# Fitting a minibinder to a DUF4362 protein

How do you grip a surface that mixes greasy side chains, acidic groups and exposed backbone? The greasy parts favor burial, while the polar parts give up water readily only when offered a replacement partner. That is the problem posed by this site on a DUF4362 domain-containing protein from Bacillales.

Target sequence: MNWRNGIFVLFSLIFISGCQSADKIPEFISSPEDVVNKPNGIQNIERFEQFLSNMKEGKEDEVRIVHYTIEGDPILHVLEYDGEIIHSTYDTRRDKYGQGSVSQTTCSSIEEIQTGEDTEYNLEGSGNSEVNIILTVQE

Starting minibinder, 79 residues: DDIEELERLLEKAESSDEKEAEKLLKEMRKYRANLTNPNVLKKIYKENPEEYDEIYEKVKFLSHKMREILKKIKKVKKQ

Backbone model:
Amino acid sequence: MNWRNGIFVLFSLIFISGCQSADKIPEFISSPEDVVNKPNGIQNIERFEQFLSNMKEGKEDEVRIVHYTIEGDPILHVLEYDGEIIHSTYDTRRDKYGQGSVSQTTCSSIEEIQTGEDTEYNLEGSGNSEVNIILTVQE
Amino acid sequence: DDIEELERLLEKAESSDEKEAEKLLKEMRKYRANLTNPNVLKKIYKENPEEYDEIYEKVKFLSHKMREILKKIKKVKKQ
Repeated sequence: MNWRNGIFVLFSLIFISGCQSADKIPEFISSPEDVVNKPNGIQNIERFEQFLSNMKEGKEDEVRIVHYTIEGDPILHVLEYDGEIIHSTYDTRRDKYGQGSVSQTTCSSIEEIQTGEDTEYNLEGSGNSEVNIILTVQE
Repeated sequence: DDIEELERLLEKAESSDEKEAEKLLKEMRKYRANLTNPNVLKKIYKENPEEYDEIYEKVKFLSHKMREILKKIKKVKKQ
């Protein structure tokens, strides 16, 4: 009995590229680490504040923000700071009433803009698009 | 007013053929995106709860109607 047979069977038996098939969108499963953004408030804002703090210190971090539409559908927004830039992935595929897409952008910082009593956190250079607002935090 | 524009576009789309309705649906999605965004809605929720409730009910109705139009378009285009 030779160990070579075990290795050969592993390499030749299963070459699963895996993901080539279903048009099905992966099911959304919530996580206690998520920042949850709803019209009536934000849950776990402390995690977002930790992300901002880590980014200011040059520390890598990743946070998922779940934006719920007024109809209750989740939009998944992942921010990843790699130590130099921010990678933003905005996934609207679970919005039953929208067109559904995944968009990705990068930027170097997050802008904090005071509007009345609220603070808006925006990806730098995003313009006036409402989809580019990360969070509006109310006093 | 985004709701008024969305209502106008809906009425037009309901009386249009599938090609024109598809065009109008794309424009309606732009107005809907702002009206369903929790970041935008928080200001209204806080400052005028009665207005928020009205927007909530109107947007839910309009979003449902948009989905019905989309289903009709897809059914026609499915060969």

Nothing here is measured in an experiment; both structures and binding effects are computational predictions. Each mutant is made from, and compared with, the current lead, meaning the best design so far. Swaps always refer to binder residues.

## 1. Val59Phe + Arg67Trp

Problem: What do two aromatic side chains do in helix 4?

Solution: Predicted binding is reduced, and the swaps are dropped. Phe59 meets target Ile70 as valine does, and Trp67 touches target Lys96 as well as Tyr97. However, binder Thr36 stops packing against Ile70 and trades their backbone-to-backbone hydrogen bond for another, suggesting that the added bulk disturbs the fit.

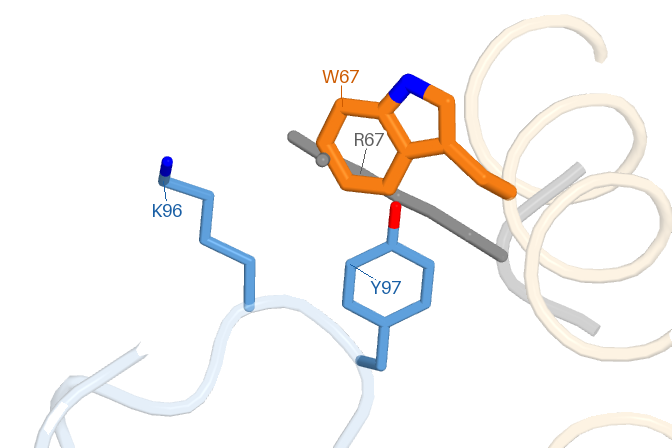
Arg67Trp near Lys96 and Tyr97, with the old side chain gray, the new one orange and target residues blue. In every panel, a dashed line is a polar contact in that particular model; the discussion ignores those that don't recur across predictions.

## 2. Asn39Asp + Arg67Ser

Problem: How about an acid in helix 3 and a serine in helix 4?

Solution: This mutant comes out far behind in the prediction, with no reliable placement on the target. Asn39 ordinarily hydrogen-bonds to target Asn37 and the backbone of Ile133, Ile134 and Thr136. Aspartate's charged side chain cannot donate such bonds, a plausible cause, though removing Arg67 from target Tyr97 may contribute.

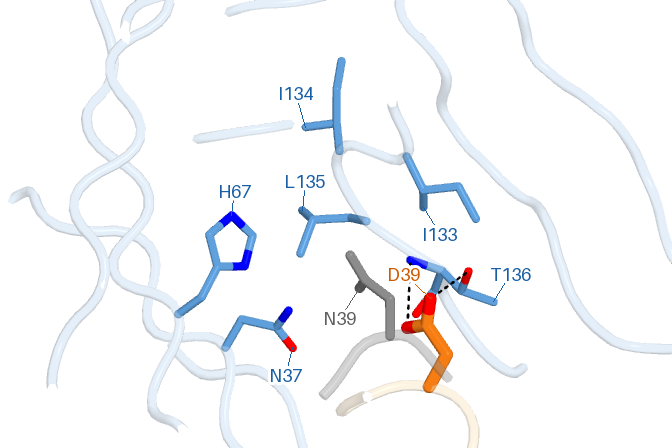
Asn39Asp with target Asn37, His67 and Ile133 through Thr136.

## 3. Arg32Lys + Thr36Glu

Problem: What happens when helix 2 takes a lysine and a glutamate?

Solution: Predicted binding is sharply reduced, and the binder's position becomes uncertain. In the current lead, Arg32 forms salt bridges with target Glu71 and Asp95, while Thr36 lies against target Ile70. Lysine may span those acids less well, and Glu36 may repel them.

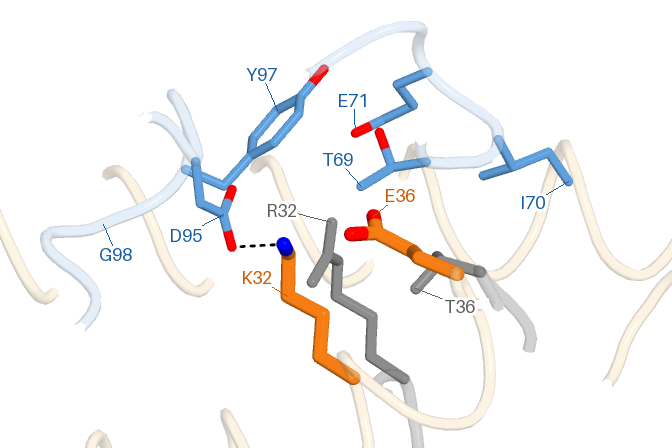
Arg32Lys + Thr36Glu with target Ile70, Glu71, Asp95 and Tyr97.

## 4. Arg32Ile + Thr36Arg

Problem: What if the arginine moves one turn along helix 2?

Solution: The result is far inferior by the score. Ile32 makes no lasting contact, while Arg36 takes over the salt bridges to target Glu71 and Asp95. Binder Asn39, Val40 and Tyr45 lose contacts, so where the charge comes from may matter.

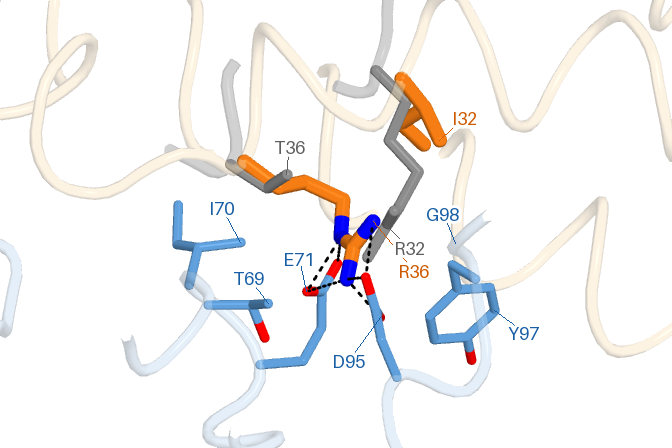
Arg32Ile + Thr36Arg with target Ile70, Glu71, Asp95 and Tyr97.

## 5. Arg29Phe + Lys42Arg

Problem: How do a phenylalanine in helix 2 and an arginine in helix 3 fare?

Solution: Predicted binding is improved, making this the current lead. Phe29 covers target Gly98 in addition to Gln99. Arg42 keeps lysine's hydrogen bonds to target Asn37 and the Lys38 backbone, and adds one to the Thr136 backbone. A flat ring suits exposed glycine, and arginine's branched tip can reach several acceptors; either swap could be responsible.

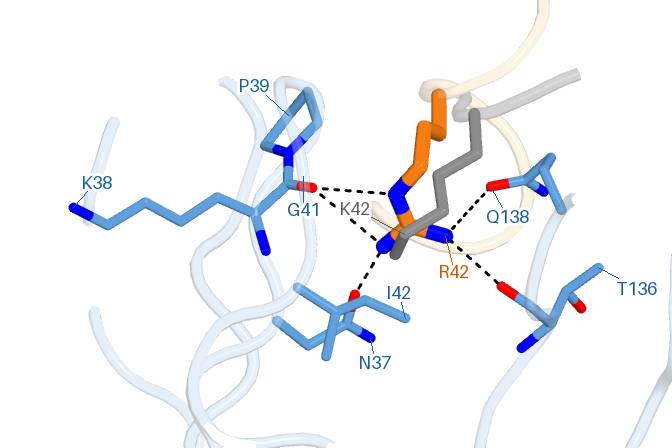
Lys42Arg with target Asn37, Lys38, Pro39, Thr136 and Gln138.

## 6. Asn39Asp + Arg42Glu

Problem: What do two negative charges do in helix 3?

Solution: They put the mutant far behind in the prediction, without a dependable bound arrangement. Both swaps remove donors that bond to target Asn37 and nearby backbone, probably leaving carboxylates facing carbonyl oxygens.

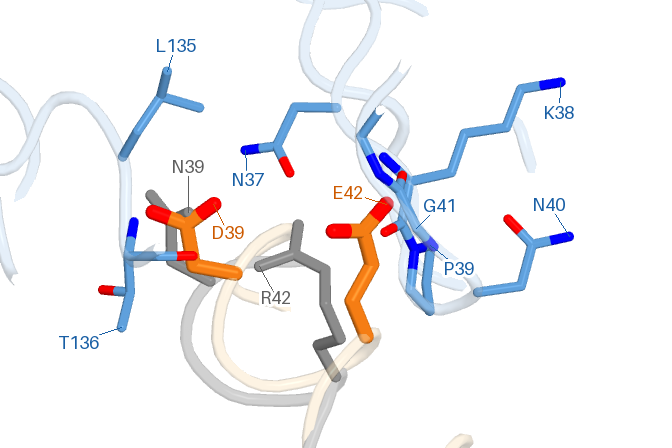
Asn39Asp + Arg42Glu laid onto the earlier pose, near target Asn37, Lys38 and Thr136.

## 7. Pro38Val + Tyr56Lys

Problem: What follows from replacing a ring in each of helices 3 and 4?

Solution: Predicted binding is greatly reduced. Val38 keeps proline's contacts with target Asn37, Lys38, Pro39 and His67 but misses Tyr68. Lys56 still touches target Ile70, yet binder Thr36 loses its backbone bond to that residue. Either swap might loosen the fit.

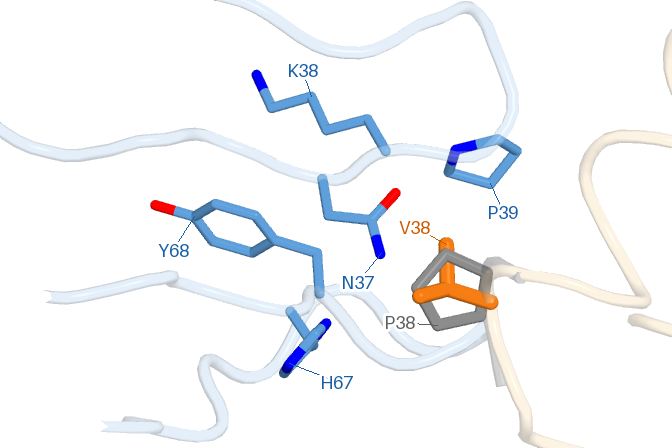
Pro38Val with target Asn37, Lys38, Pro39, His67 and Tyr68.

## 8. Val59Ile + Arg67His

Problem: How does helix 4 respond to isoleucine and histidine?

Solution: The mutant comes out ahead in the prediction and becomes the current lead. Val59 and Arg67 only graze the target in the preceding lead. Now Ile59 rests on target Ile70, and His67 lies against Tyr97 while hydrogen-bonding to the Lys96 backbone. Binder Lys46 also gains salt bridges to target Glu117 and Asp118. Together, these side chains seem to fit better than mutant 1's larger pair.

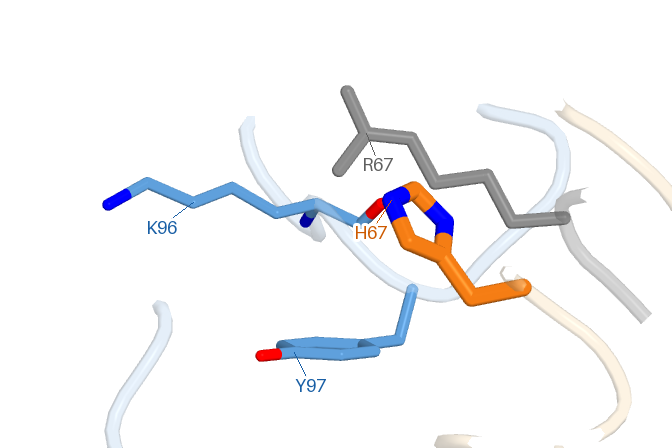
Arg67His with target Lys96 and Tyr97.

## 9. Asn37Asp + Ile73Val

Problem: What about an acid in the loop before helix 3, plus a smaller side chain in helix 4?

Solution: Predicted binding is essentially unchanged, so the current lead stays. Binder Asn37 only brushes target Tyr90 and Glu130, and neither new residue holds a contact.

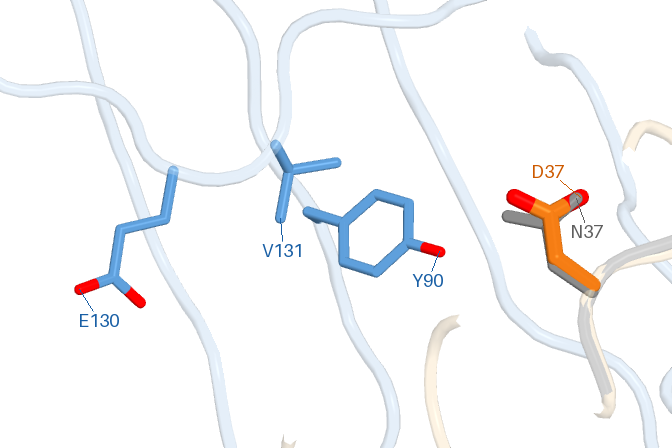
Asn37Asp with target Tyr90, Glu130 and Val131.

## 10. Phe29Trp + Pro38Gln

Problem: What comes of a larger ring in helix 2 and a glutamine in helix 3?

Solution: By the score, this pair is far inferior. Trp29 still covers target Gly98 and Gln99. Gln38 bonds to the target's Tyr68 backbone but gives up packing against His67 and Tyr68, while binder Leu41 and Arg42 lose target Pro39. As in mutant 7, proline's compact shape may be missed, though neither mutant isolates it.

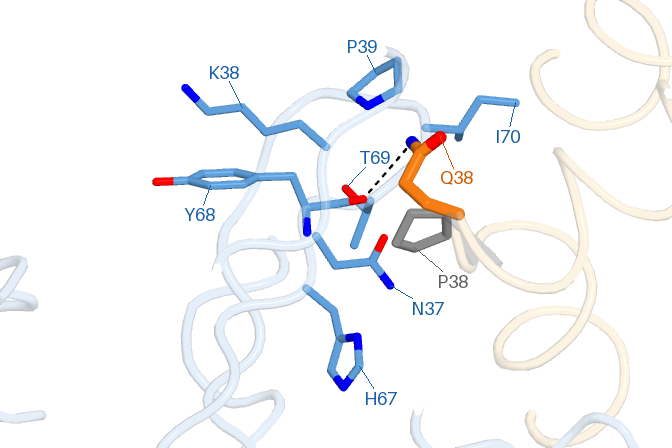
Pro38Gln with target Asn37, Pro39, His67 and Tyr68.

## 11. Ser16Ala + Lys78Ser

Problem: Do swaps in a loop and at the end of helix 4 register?

Solution: The prediction is about level, and neither is kept. Both positions lack stable target contacts before and after.

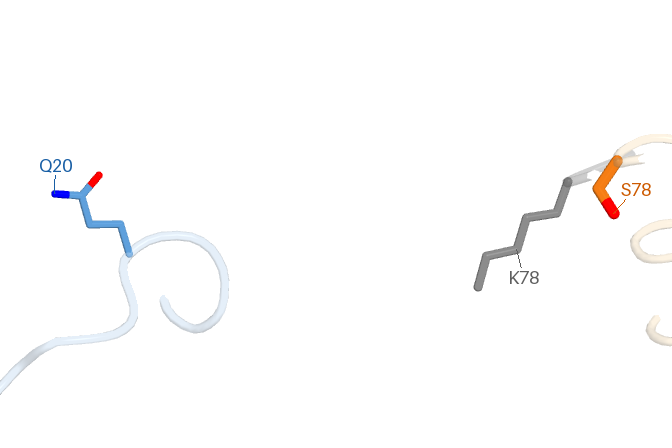
Lys78Ser with target Gln20.

## 12. Arg32Trp + Tyr56Ser

Problem: What if helix 2 gains a ring and helix 4 gives one up?

Solution: Predicted binding is strongly reduced, and the binder shifts. Trp32 still touches target Tyr97 but cannot form salt bridges with Glu71 and Asp95. Ser56 scarcely reaches target Ile70, where tyrosine both packs and hydrogen-bonds. Both losses could matter.

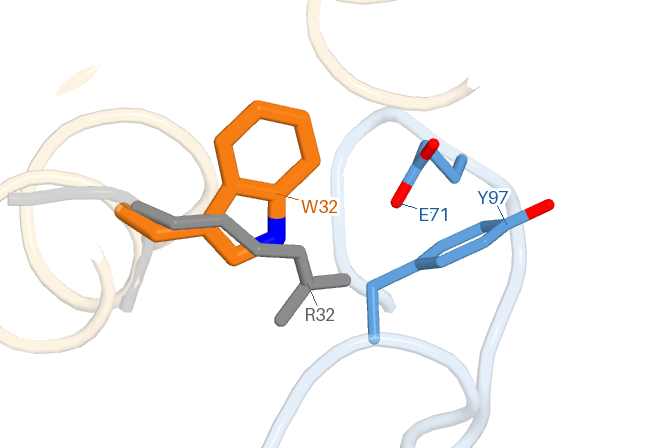
Arg32Trp with target Glu71 and Tyr97, the old binder laid onto the new pose.

## 13. Asp1Ser + Tyr56Phe

Problem: What is the effect of removing an N-terminal acid and a helix 4 hydroxyl?

Solution: Predicted binding is about unchanged. Phe56 loses the hydrogen bond to target Ile70's backbone but keeps the packing, suggesting that the hydroxyl is dispensable. Position 1 does not engage the target.

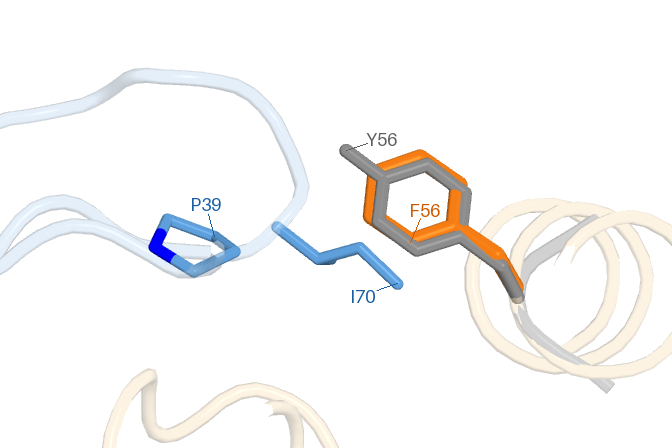
Tyr56Phe with target Pro39 and Ile70.

## 14. Asn34Tyr + Tyr56Phe

Problem: How does the same phenylalanine pair with a tyrosine in helix 2?

Solution: It roughly ties the current lead by the score. Phe56 stays on target Ile70. Tyr34 reaches target Ile133, unlike asparagine, and binder Ala33 meets target Glu130. The contacts do not explain why this brings no gain.

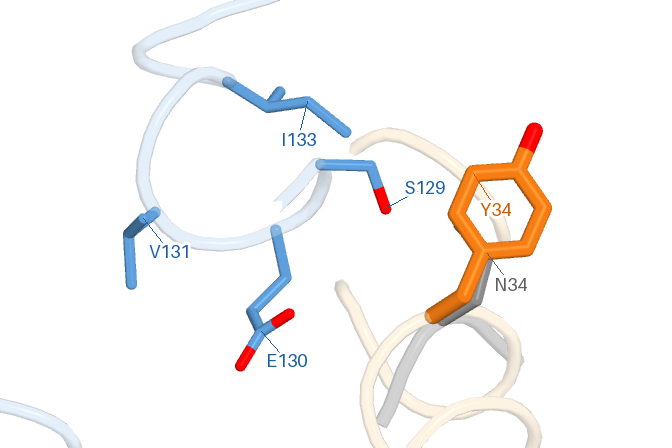
Asn34Tyr with target Ser129, Glu130, Val131 and Ile133.

## 15. Asp2Ala + Tyr56Phe

Problem: And with an alanine at the start of helix 1?

Solution: The prediction hardly moves. Position 2 stays clear of the target, and Phe56 again preserves the packing against target Ile70.

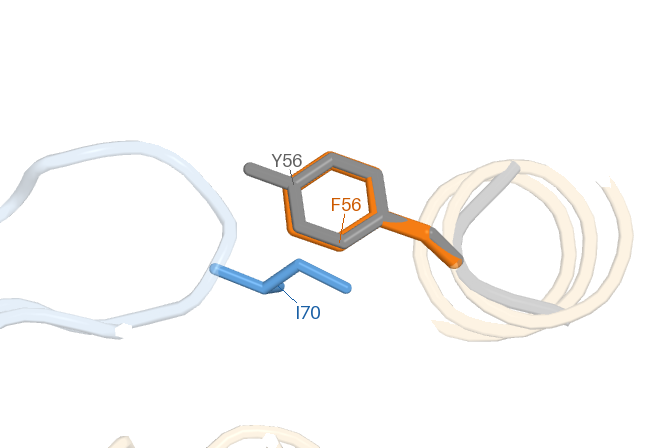
Tyr56Phe with target Ile70.

## 16. Lys12Leu + Tyr56Phe

Problem: What if a leucine in helix 1 accompanies Phe56?

Solution: Predicted binding is much the same, and the current lead keeps Tyr56. Neither lysine nor leucine at position 12 holds onto the target, while Phe56 touches target Ile70 without the hydrogen bond.

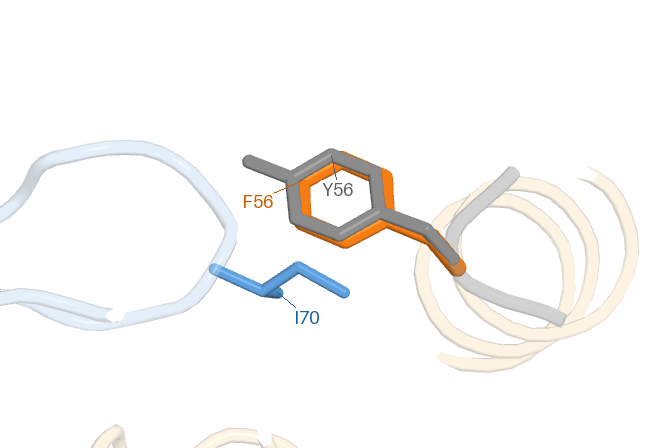
Tyr56Phe beside target Ile70.

## What this target wants

The best design is mutant 8, carrying Arg29Phe + Lys42Arg + Val59Ile + Arg67His. It comes out far ahead of the start in the prediction, with a confidently modelled interface.

Final sequence: DDIEELERLLEKAESSDEKEAEKLLKEMFKYRANLTNPNVLRKIYKENPEEYDEIYEKIKFLSHKMHEILKKIKKVKKQ

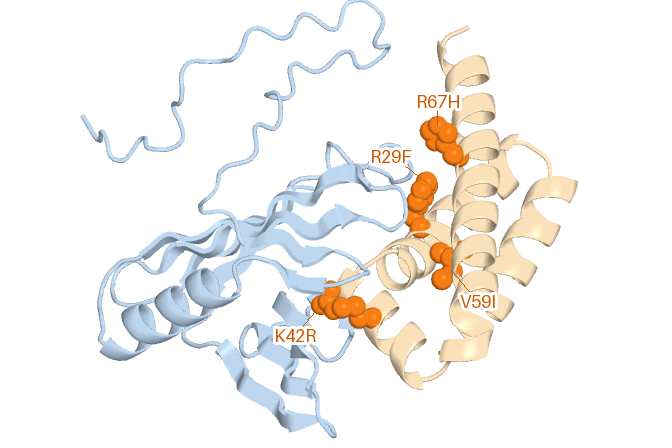
The final complex, with the target pale blue, the binder pale orange and swapped side chains as orange spheres.

The predictions favor Arg32 facing target Glu71 and Asp95, a compact Pro38 against target His67 and Tyr68, and the donors Asn39 and Arg42 beside target Asn37 and Thr136. Binder Lys46 meets the acids at target positions 117 and 118.

Around target Ile70, they favor Thr36 with its backbone bond, Ile59 and a ring at position 56, either tyrosine or phenylalanine. Phe29 and His67 cover the target loop from Lys96 to Gln99.

Because the swaps come in pairs, individual preferences remain inferences. The predictions point away from acids at binder positions 36, 39 and 42, from replacing Arg32 or Pro38, and from bulky aromatics at 59 and 67 together.